Scientist: This antibody Fv covers a surface of Hsp20, a heat shock protein from Nitrososphaerota, made mostly of strands that mix hydrophobic and charged side chains.

The target is: MTKDQKPQFKAREAEAKNWVYDLIKGDNQFVFVAEVPGPDDKIMVRLIDGILYVRGSGGFSKEVIIEGSNEMQISDFKYRNGVLTLKIN

The starting Fv is: VH: QVQLVESGGGVVQPGRSLRLSCAASGFTISDYDMHWVRQAPGKGLEWVAIIFRFSDKKYYADSVKGRFTISRDNSKNTLHLQMNSLRAEDTAIYYCARGMPFTRSYYEMLAIEVWGQGTTVTVSS VL: QSVLTQPPSVSEAPRQRVTISCSGSSSYIGRQGVNWYQQFPGKAPKLLIYYNDKRASGVSDRFSGSKSGTSASLAISGLQSEDEAYYYCAAWGPKGISWVFGGGTKLTVL

A model of the two together, with the target as the first chain:
Amino acid sequence: MTKDQKPQFKAREAEAKNWVYDLIKGDNQFVFVAEVPGPDDKIMVRLIDGILYVRGSGGFSKEVIIEGSNEMQISDFKYRNGVLTLKIN
Amino acid sequence: QVQLVESGGGVVQPGRSLRLSCAASGFTISDYDMHWVRQAPGKGLEWVAIIFRFSDKKYYADSVKGRFTISRDNSKNTLHLQMNSLRAEDTAIYYCARGMPFTRSYYEMLAIEVWGQGTTVTVSS
Amino acid sequence: QSVLTQPPSVSEAPRQRVTISCSGSSSYIGRQGVNWYQQFPGKAPKLLIYYNDKRASGVSDRFSGSKSGTSASLAISGLQSEDEAYYYCAAWGPKGISWVFGGGTKLTVL
């Protein structure tokens, strides 16, 4: 059972069209920046085997493959003005 | 009250299969990471398997990979461990366990918080 | 085959303080929170400390945790006979997919 059991075609298409993120690669680290619907206590993030899972309010749910992050962890979380910033190292 | 109750343990011969179940009450099982952890007689704790809340991804200890399968039935609020090709070294108490709830700390605070009382599996000739 | 090393046993007199060490590589301890579990014989483990130094709900402030470099410690002050148990450290593995437990430490209160 998947938690996003809506028409997969439409959900994935909406993700591609309407969501922009920035991934800044550093030496042995990444910074992930994206707009995510809040408030911050409705935001959940998880990095599992190189895949970043991001959930926000209103059923917001996204997955991002971060190559090179398989043995890293989320080390910092900031949310301000609708923008999520994560440090991954 | 939050509670986990394991069942399905028993005595089986090597090479046989056994299926463990874990009934969860007081919370919705799909909202949490769920684990199996085992403890051989007189030995320490050994993590066995996880099923993640977000993606139904499953990961296993190397000692059981390919033989054991973790699963959950959200409609019955139960966790399962299918154990195939059992070996003597699989003899242990098997605990069903739940991760901590997600909190405002949105990173790796994933401690295993709630434990069942365990069910005993003995693999013996 | 634990990558987290704990002494097999420690002992100390009542009302004294004891520490239990947990050491491992930086990929387990240096970058992650370390958890501590208490287990009485015949009982399930109980979470005491998570993320190095945070006490679980209902845990006495006689229990405290710390981490320095690639070593973590559980400290128990004001030792009581009911503290006699096994104590396990645990860390989240470097791939972010599994827990690893230390071999456990038997605490005896003399």

What holds them together?

Colleague: All structures and outcomes here are inferred from predictions, not measured. With each chain numbered sequentially, target R46 forms a salt bridge with heavy-chain D33 and touches heavy-chain F52, F54 and F102. Heavy-chain R104 pairs with target D40, and the light chain reaches target Q73 and N89.

Scientist: Do the heavy-chain replacements D33A and F54R damage that interface?

Colleague: Yes, binding likely suffers against the start, our reference. Alanine cannot pair with target R46, and arginine brings positive charge where phenylalanine lies against target R46 and R55. Repulsion is plausible, though no reliable pose emerges.

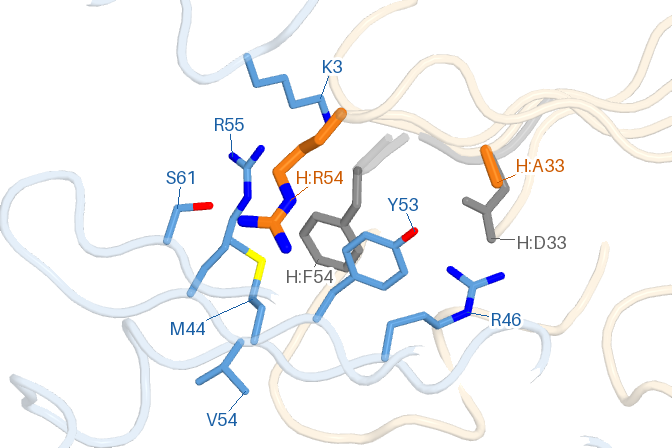
Heavy-chain D33A and F54R are overlaid on the reference pose near target R46 and R55, with old side chains gray, new ones orange and target residues blue. In every panel, a dashed line is a polar contact in that particular model; the description keeps to bonds found in a majority of the models.

Scientist: Is the binder improved by heavy-chain D33W, F54Q and S55Y?

Colleague: It appears not; predicted binding worsens, and the placement is uncertain. Tryptophan removes the charge facing target R46, glutamine gives up aromatic packing, and tyrosine might crowd target Y53.

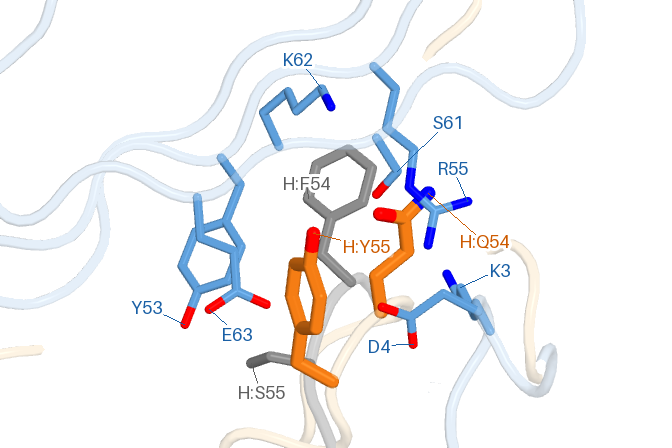
Heavy-chain F54Q and S55Y are overlaid on the reference pose near target Y53 and R55.

Scientist: Is heavy-chain F54H with D56Y a gain or a loss?

Colleague: Seemingly a loss, with no dependable modelled pose. Histidine is more polar than the ring covering target M44 and Y53, while the aspartate only grazes target T2. Their effects can't be separated.

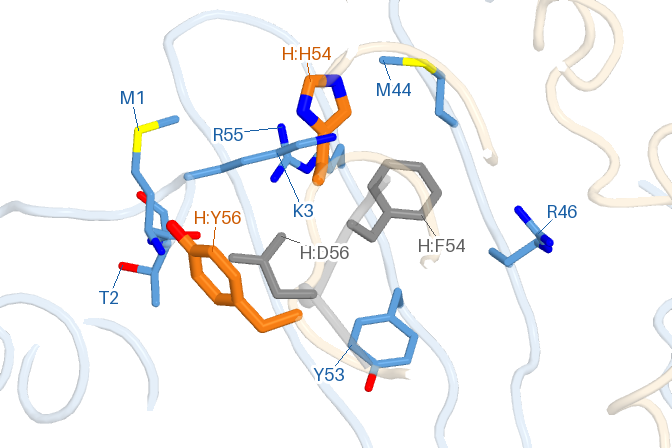
Heavy-chain F54H and D56Y are overlaid on the reference pose near target T2, M44 and Y53.

Scientist: Where does the variant with heavy-chain D33S, F54R and R104L land?

Colleague: Below the reference in predicted binding. Its contacts are unresolved, but serine and leucine cannot keep the salt bridges to target R46 and D40.

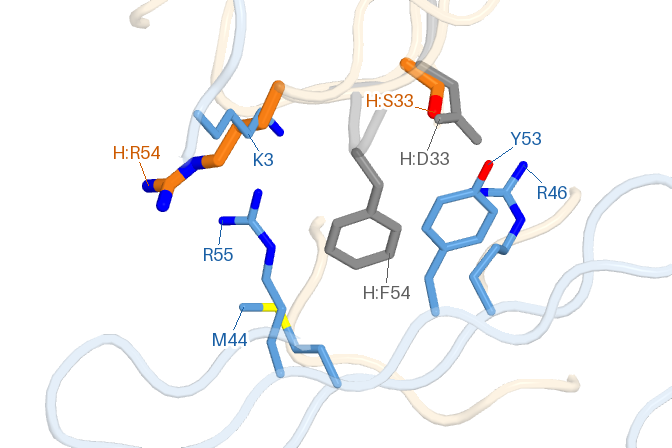
Heavy-chain D33S and F54R are overlaid on the reference pose near target R46 and R55.

Scientist: Do heavy-chain F52M and E108D hurt?

Colleague: No, predicted binding holds, though neither is carried forward. Methionine preserves the packing against target R46 and I48. The pose shifts, and aspartate trades glutamate's contact with target Q73 for a salt bridge to R46, but heavy-chain R53 leaves target M44.

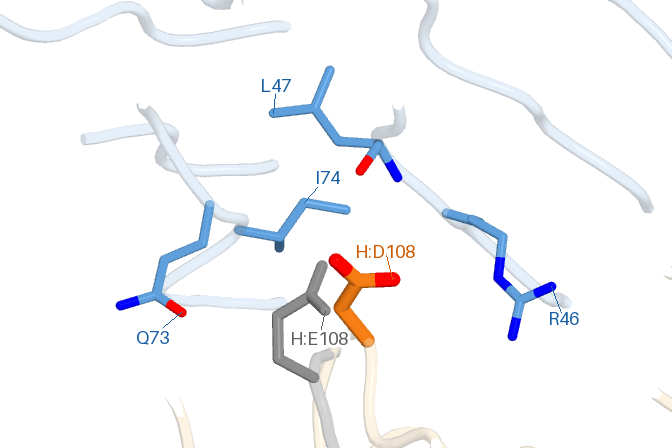
Heavy-chain E108D appears with target R46 and Q73.

Scientist: Do heavy-chain F54H, F102Y and Y106L improve things?

Colleague: It appears not; modelled binding worsens, with no settled pose. Both rings over target M44 and R46 become more polar, and leucine may reach target F77 less well than tyrosine.

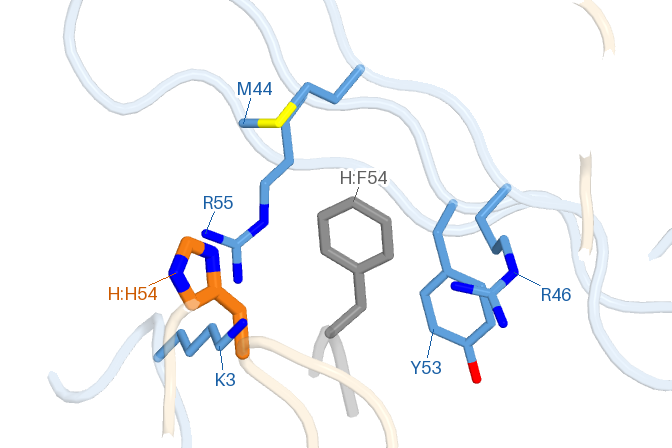
Heavy-chain F54H is overlaid on the reference pose near target M44 and R46.

Scientist: Are heavy-chain F54E and F102M with light-chain P94I a gain or a loss?

Colleague: Seemingly a gain in predicted binding, making this the reference. In a shifted pose, glutamate gives target R46 a second salt bridge while still touching Y53. Methionine retains contact with target M44 and R46, and isoleucine rests against target E71, which proline only brushes. The charge pairing may help, but no replacement is isolated.

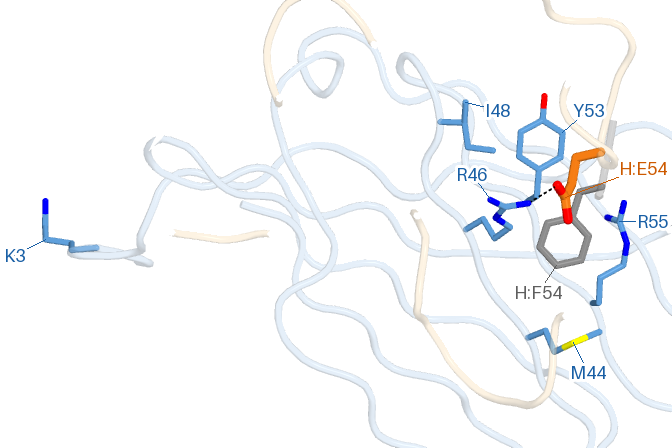
Heavy-chain F54E appears with target R46 and Y53.

Scientist: Where does heavy-chain E54V with R104I land?

Colleague: Below the new reference, by prediction, and without a trustworthy pose. The arginine only skims target I43 and M44 here, so I suspect the lost glutamate bridge to target R46.

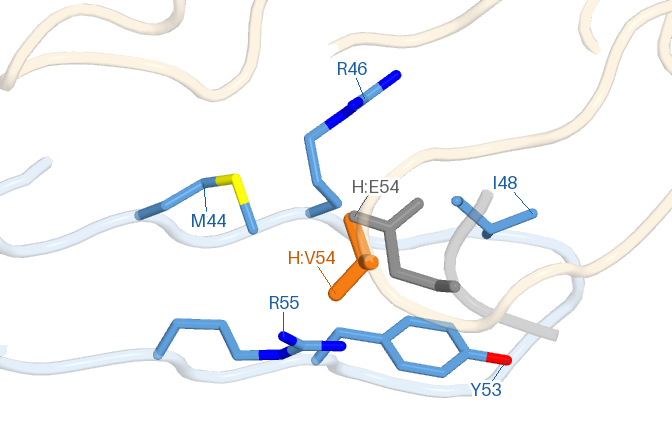
Heavy-chain E54V appears with target R46 and Y53.

Scientist: Do heavy-chain D33H, Y59R and Y106I damage the interface?

Colleague: Yes, binding is expected to suffer greatly. The placement is unclear, but the replacements threaten, respectively, a salt bridge to target R46, a hydrogen bond to D49, and packing across V45, I74 and F77.

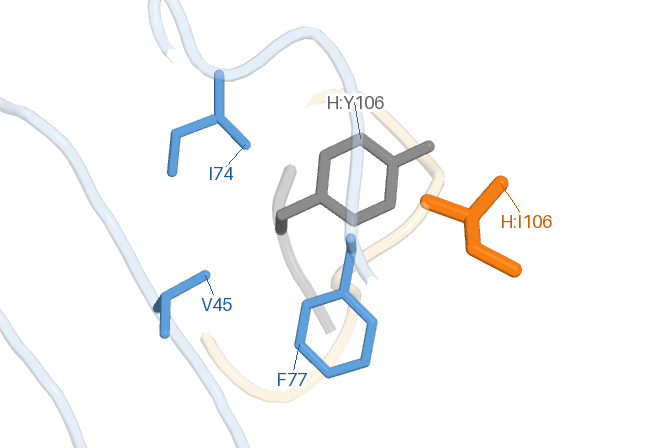
Heavy-chain Y106I is overlaid on the reference pose near target V45, I74 and F77.

Scientist: Is the binder improved by heavy-chain E54Q and Y106V with light-chain K95H?

Colleague: It appears not; predicted binding falls sharply, leaving no reliable pose. Glutamine lacks the charge for target R46, and valine probably covers less of target V45, I74 and F77. The lysine scarcely meets target E71.

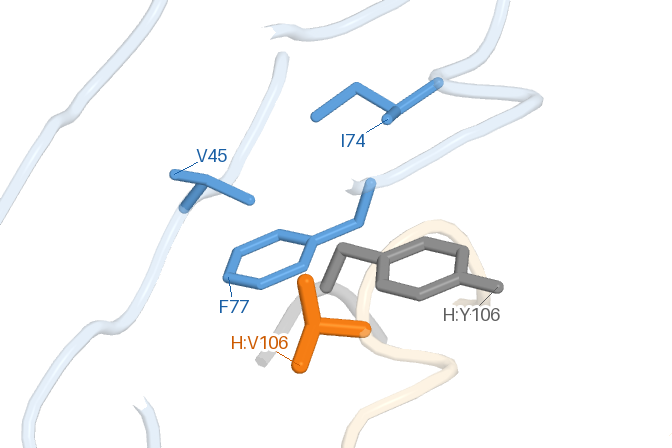
Heavy-chain Y106V appears with target V45, I74 and F77.

Scientist: Are heavy-chain D33Y, K57I and S105F a gain or a loss?

Colleague: Seemingly a large loss, with the modelled contacts unresolved. Tyrosine removes an acid from target R46, isoleucine replaces the lysine against I51, and phenylalanine might crowd the spot where serine's backbone bonds to V45.

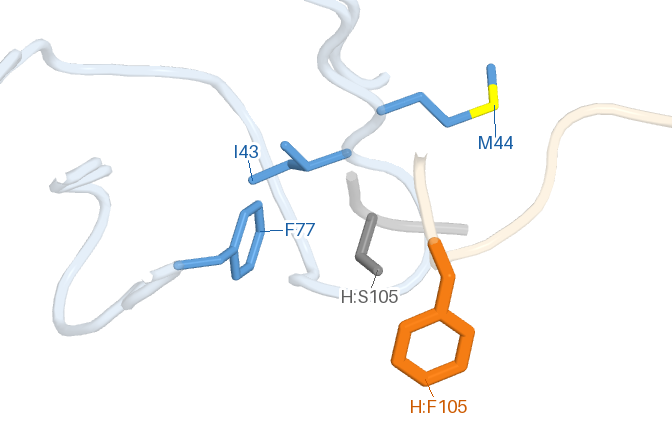
Heavy-chain S105F is overlaid on the reference pose near target I43, M44 and F77.

Scientist: Where does heavy-chain E54W with light-chain R31Q and Q32Y land?

Colleague: Far below the reference in predicted binding. No pose is dependable, but tryptophan cannot form a salt bridge to target R46, and both light-chain replacements alter side chains that meet target Q73.

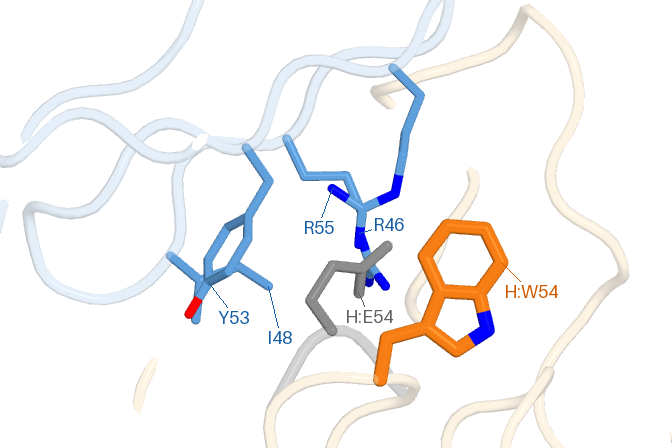
Heavy-chain E54W is overlaid on the reference pose near target R46 and Y53.

Scientist: Do heavy-chain Y106G, E108Q and M109P hurt?

Colleague: Yes, predicted binding suffers. Glycine abandons target I74 and F77 and only grazes V45. Glutamine loses glutamate's hydrogen bonds to target R46 and I74, and proline loses methionine's faint contact with R46. Heavy-chain Y107 picks up target I74, apparently too little compensation.

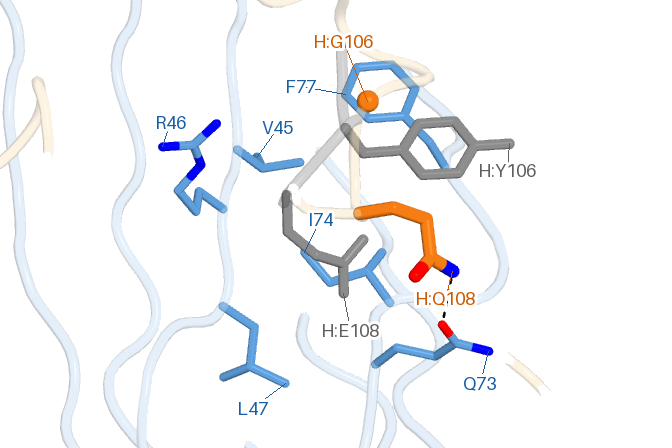
Heavy-chain Y106G and E108Q appear with target V45, I74 and F77.

Scientist: Do heavy-chain S105G and E108D improve the binder?

Colleague: It appears so in the predictions, and both join the reference. Glycine keeps the backbone hydrogen bond to target V45 and adds one to I43, perhaps through its flexibility. The shorter aspartate still meets target R46 and Q73 but loses the bond to I74. Either could account for the gain.

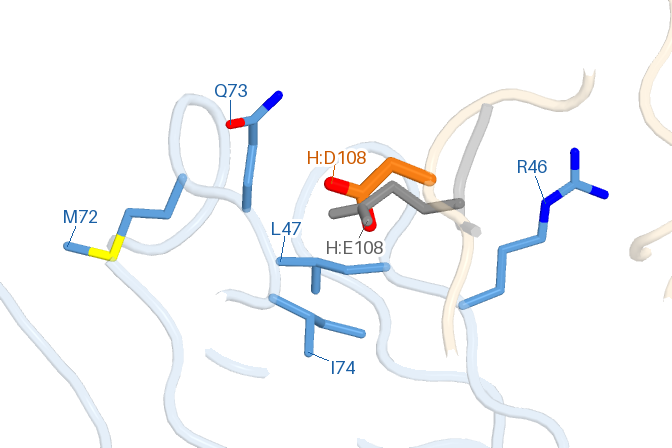
Heavy-chain E108D appears with target R46, Q73 and I74.

Scientist: Are heavy-chain R104P and L110I with light-chain R31K a gain or a loss?

Colleague: Seemingly a loss in computed binding. Proline drops the salt bridge to target D40, and isoleucine leaves R46. The loop may be distorted, since heavy-chain G105 releases target V45 and heavy-chain Y106 leaves target I74 and F77. Lysine keeps target Q73 and adds a hydrogen bond to N89.

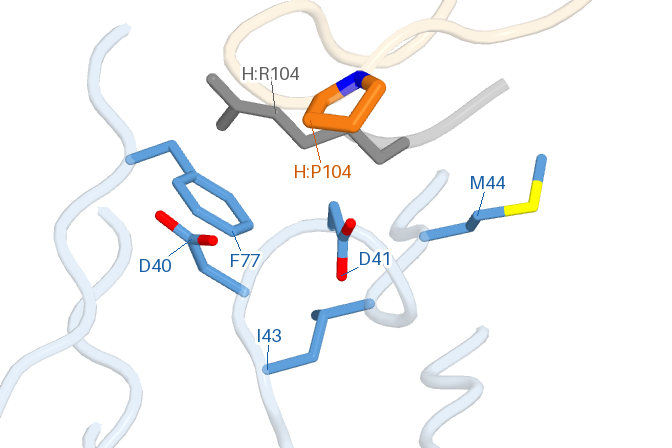
Heavy-chain R104P appears with target D40 and D41.

Scientist: Where do heavy-chain F52I, R53L and K57R land?

Colleague: Far above the reference in predicted binding, so all three are kept. Isoleucine trades target R46 and I48 for Y53. Leucine still touches target R55 but removes a like charge beside it. Where lysine makes only glancing contacts, arginine lies against target I51, hydrogen-bonds to Y53 and pairs with E63. Better charge matching plausibly contributes.

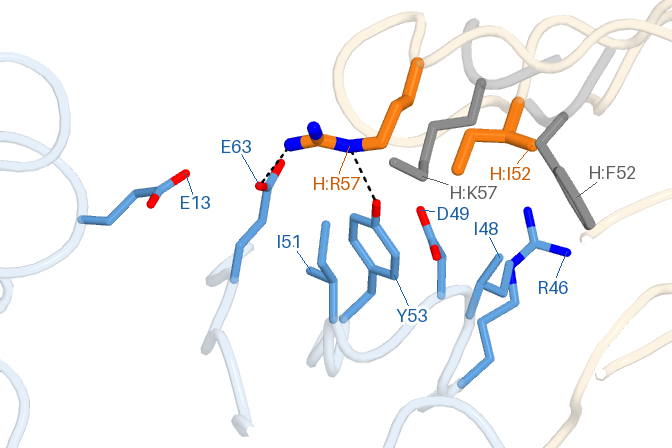
Heavy-chain K57R and F52I appear with target I51, Y53 and E63.

Scientist: Do heavy-chain R57V and light-chain K95N damage the interface?

Colleague: Yes, binding is predicted to suffer badly. Valine touches target Y53 but forfeits I51, the hydrogen bond and the E63 salt bridge. Heavy-chain E54 also loses its bridge to target R46. Asparagine keeps target E71, so valine seems the likelier cause.

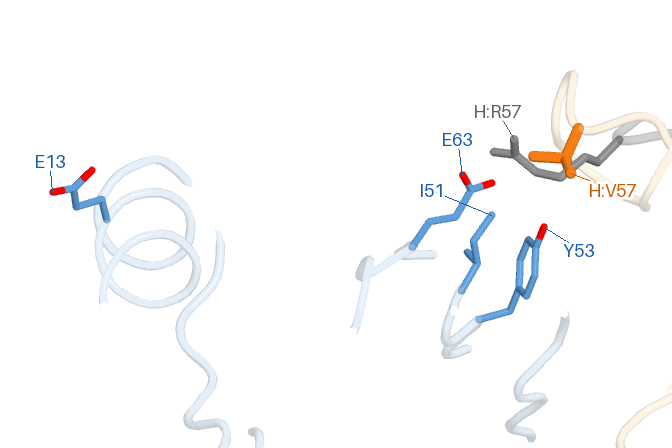
Heavy-chain R57V appears with target I51, Y53 and E63.

Scientist: Is the binder improved by heavy-chain G105L and D108N?

Colleague: It appears not; predicted binding is about level, and the reference stays. Leucine loses the backbone bonds to target I43 and V45, and asparagine touches Q73 without aspartate's hydrogen bond. The contacts don't explain why this costs so little.

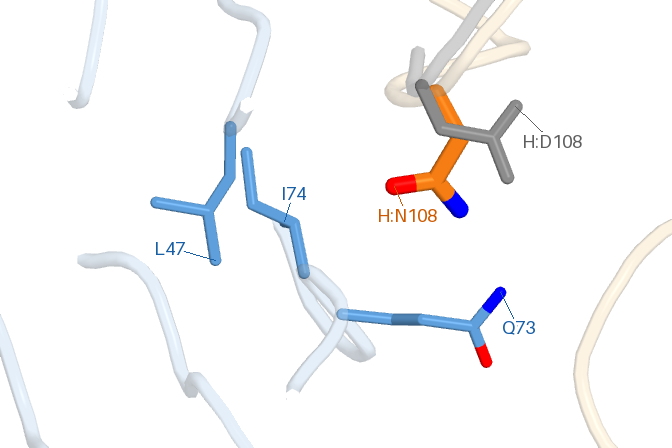
Heavy-chain D108N appears with target Q73 and I74.

Scientist: Which design is best overall?

Colleague: The one carrying heavy-chain F52I, R53L, F54E, K57R, F102M, S105G and E108D with light-chain P94I. Its interface is confidently modelled, and its predicted binding far exceeds the start's.

Its sequence is: VH: QVQLVESGGGVVQPGRSLRLSCAASGFTISDYDMHWVRQAPGKGLEWVAIIILESDRKYYADSVKGRFTISRDNSKNTLHLQMNSLRAEDTAIYYCARGMPMTRGYYDMLAIEVWGQGTTVTVSS VL: QSVLTQPPSVSEAPRQRVTISCSGSSSYIGRQGVNWYQQFPGKAPKLLIYYNDKRASGVSDRFSGSKSGTSASLAISGLQSEDEAYYYCAAWGIKGISWVFGGGTKLTVL

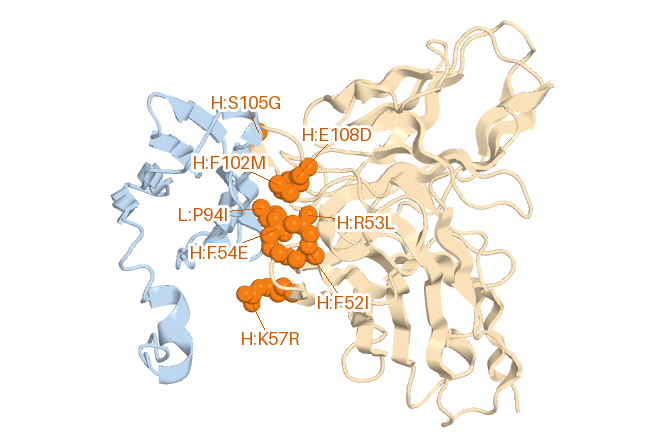
The whole final complex shows the target in pale blue and the binder in pale orange, with changed side chains as orange spheres.

Scientist: So what does this target want from a binder?

Colleague: The predictions favor acids at heavy-chain 33 and 54 around target R46, and arginines at heavy-chain 57 and 104 facing target E63 and D40. They also favor an uncharged heavy-chain 53 beside target R55, tyrosine at heavy-chain 106 over target I74 and F77, and a hydrophobic heavy-chain 102 against target M44. Heavy-chain 52, 105 and 108 accept some variety, while the light chain covers target E71 and Q73.

They disfavor removing those salt bridges, shrinking heavy-chain Y106 or putting proline in its loop. Every variant combines replacements, so each single-position preference remains an inference.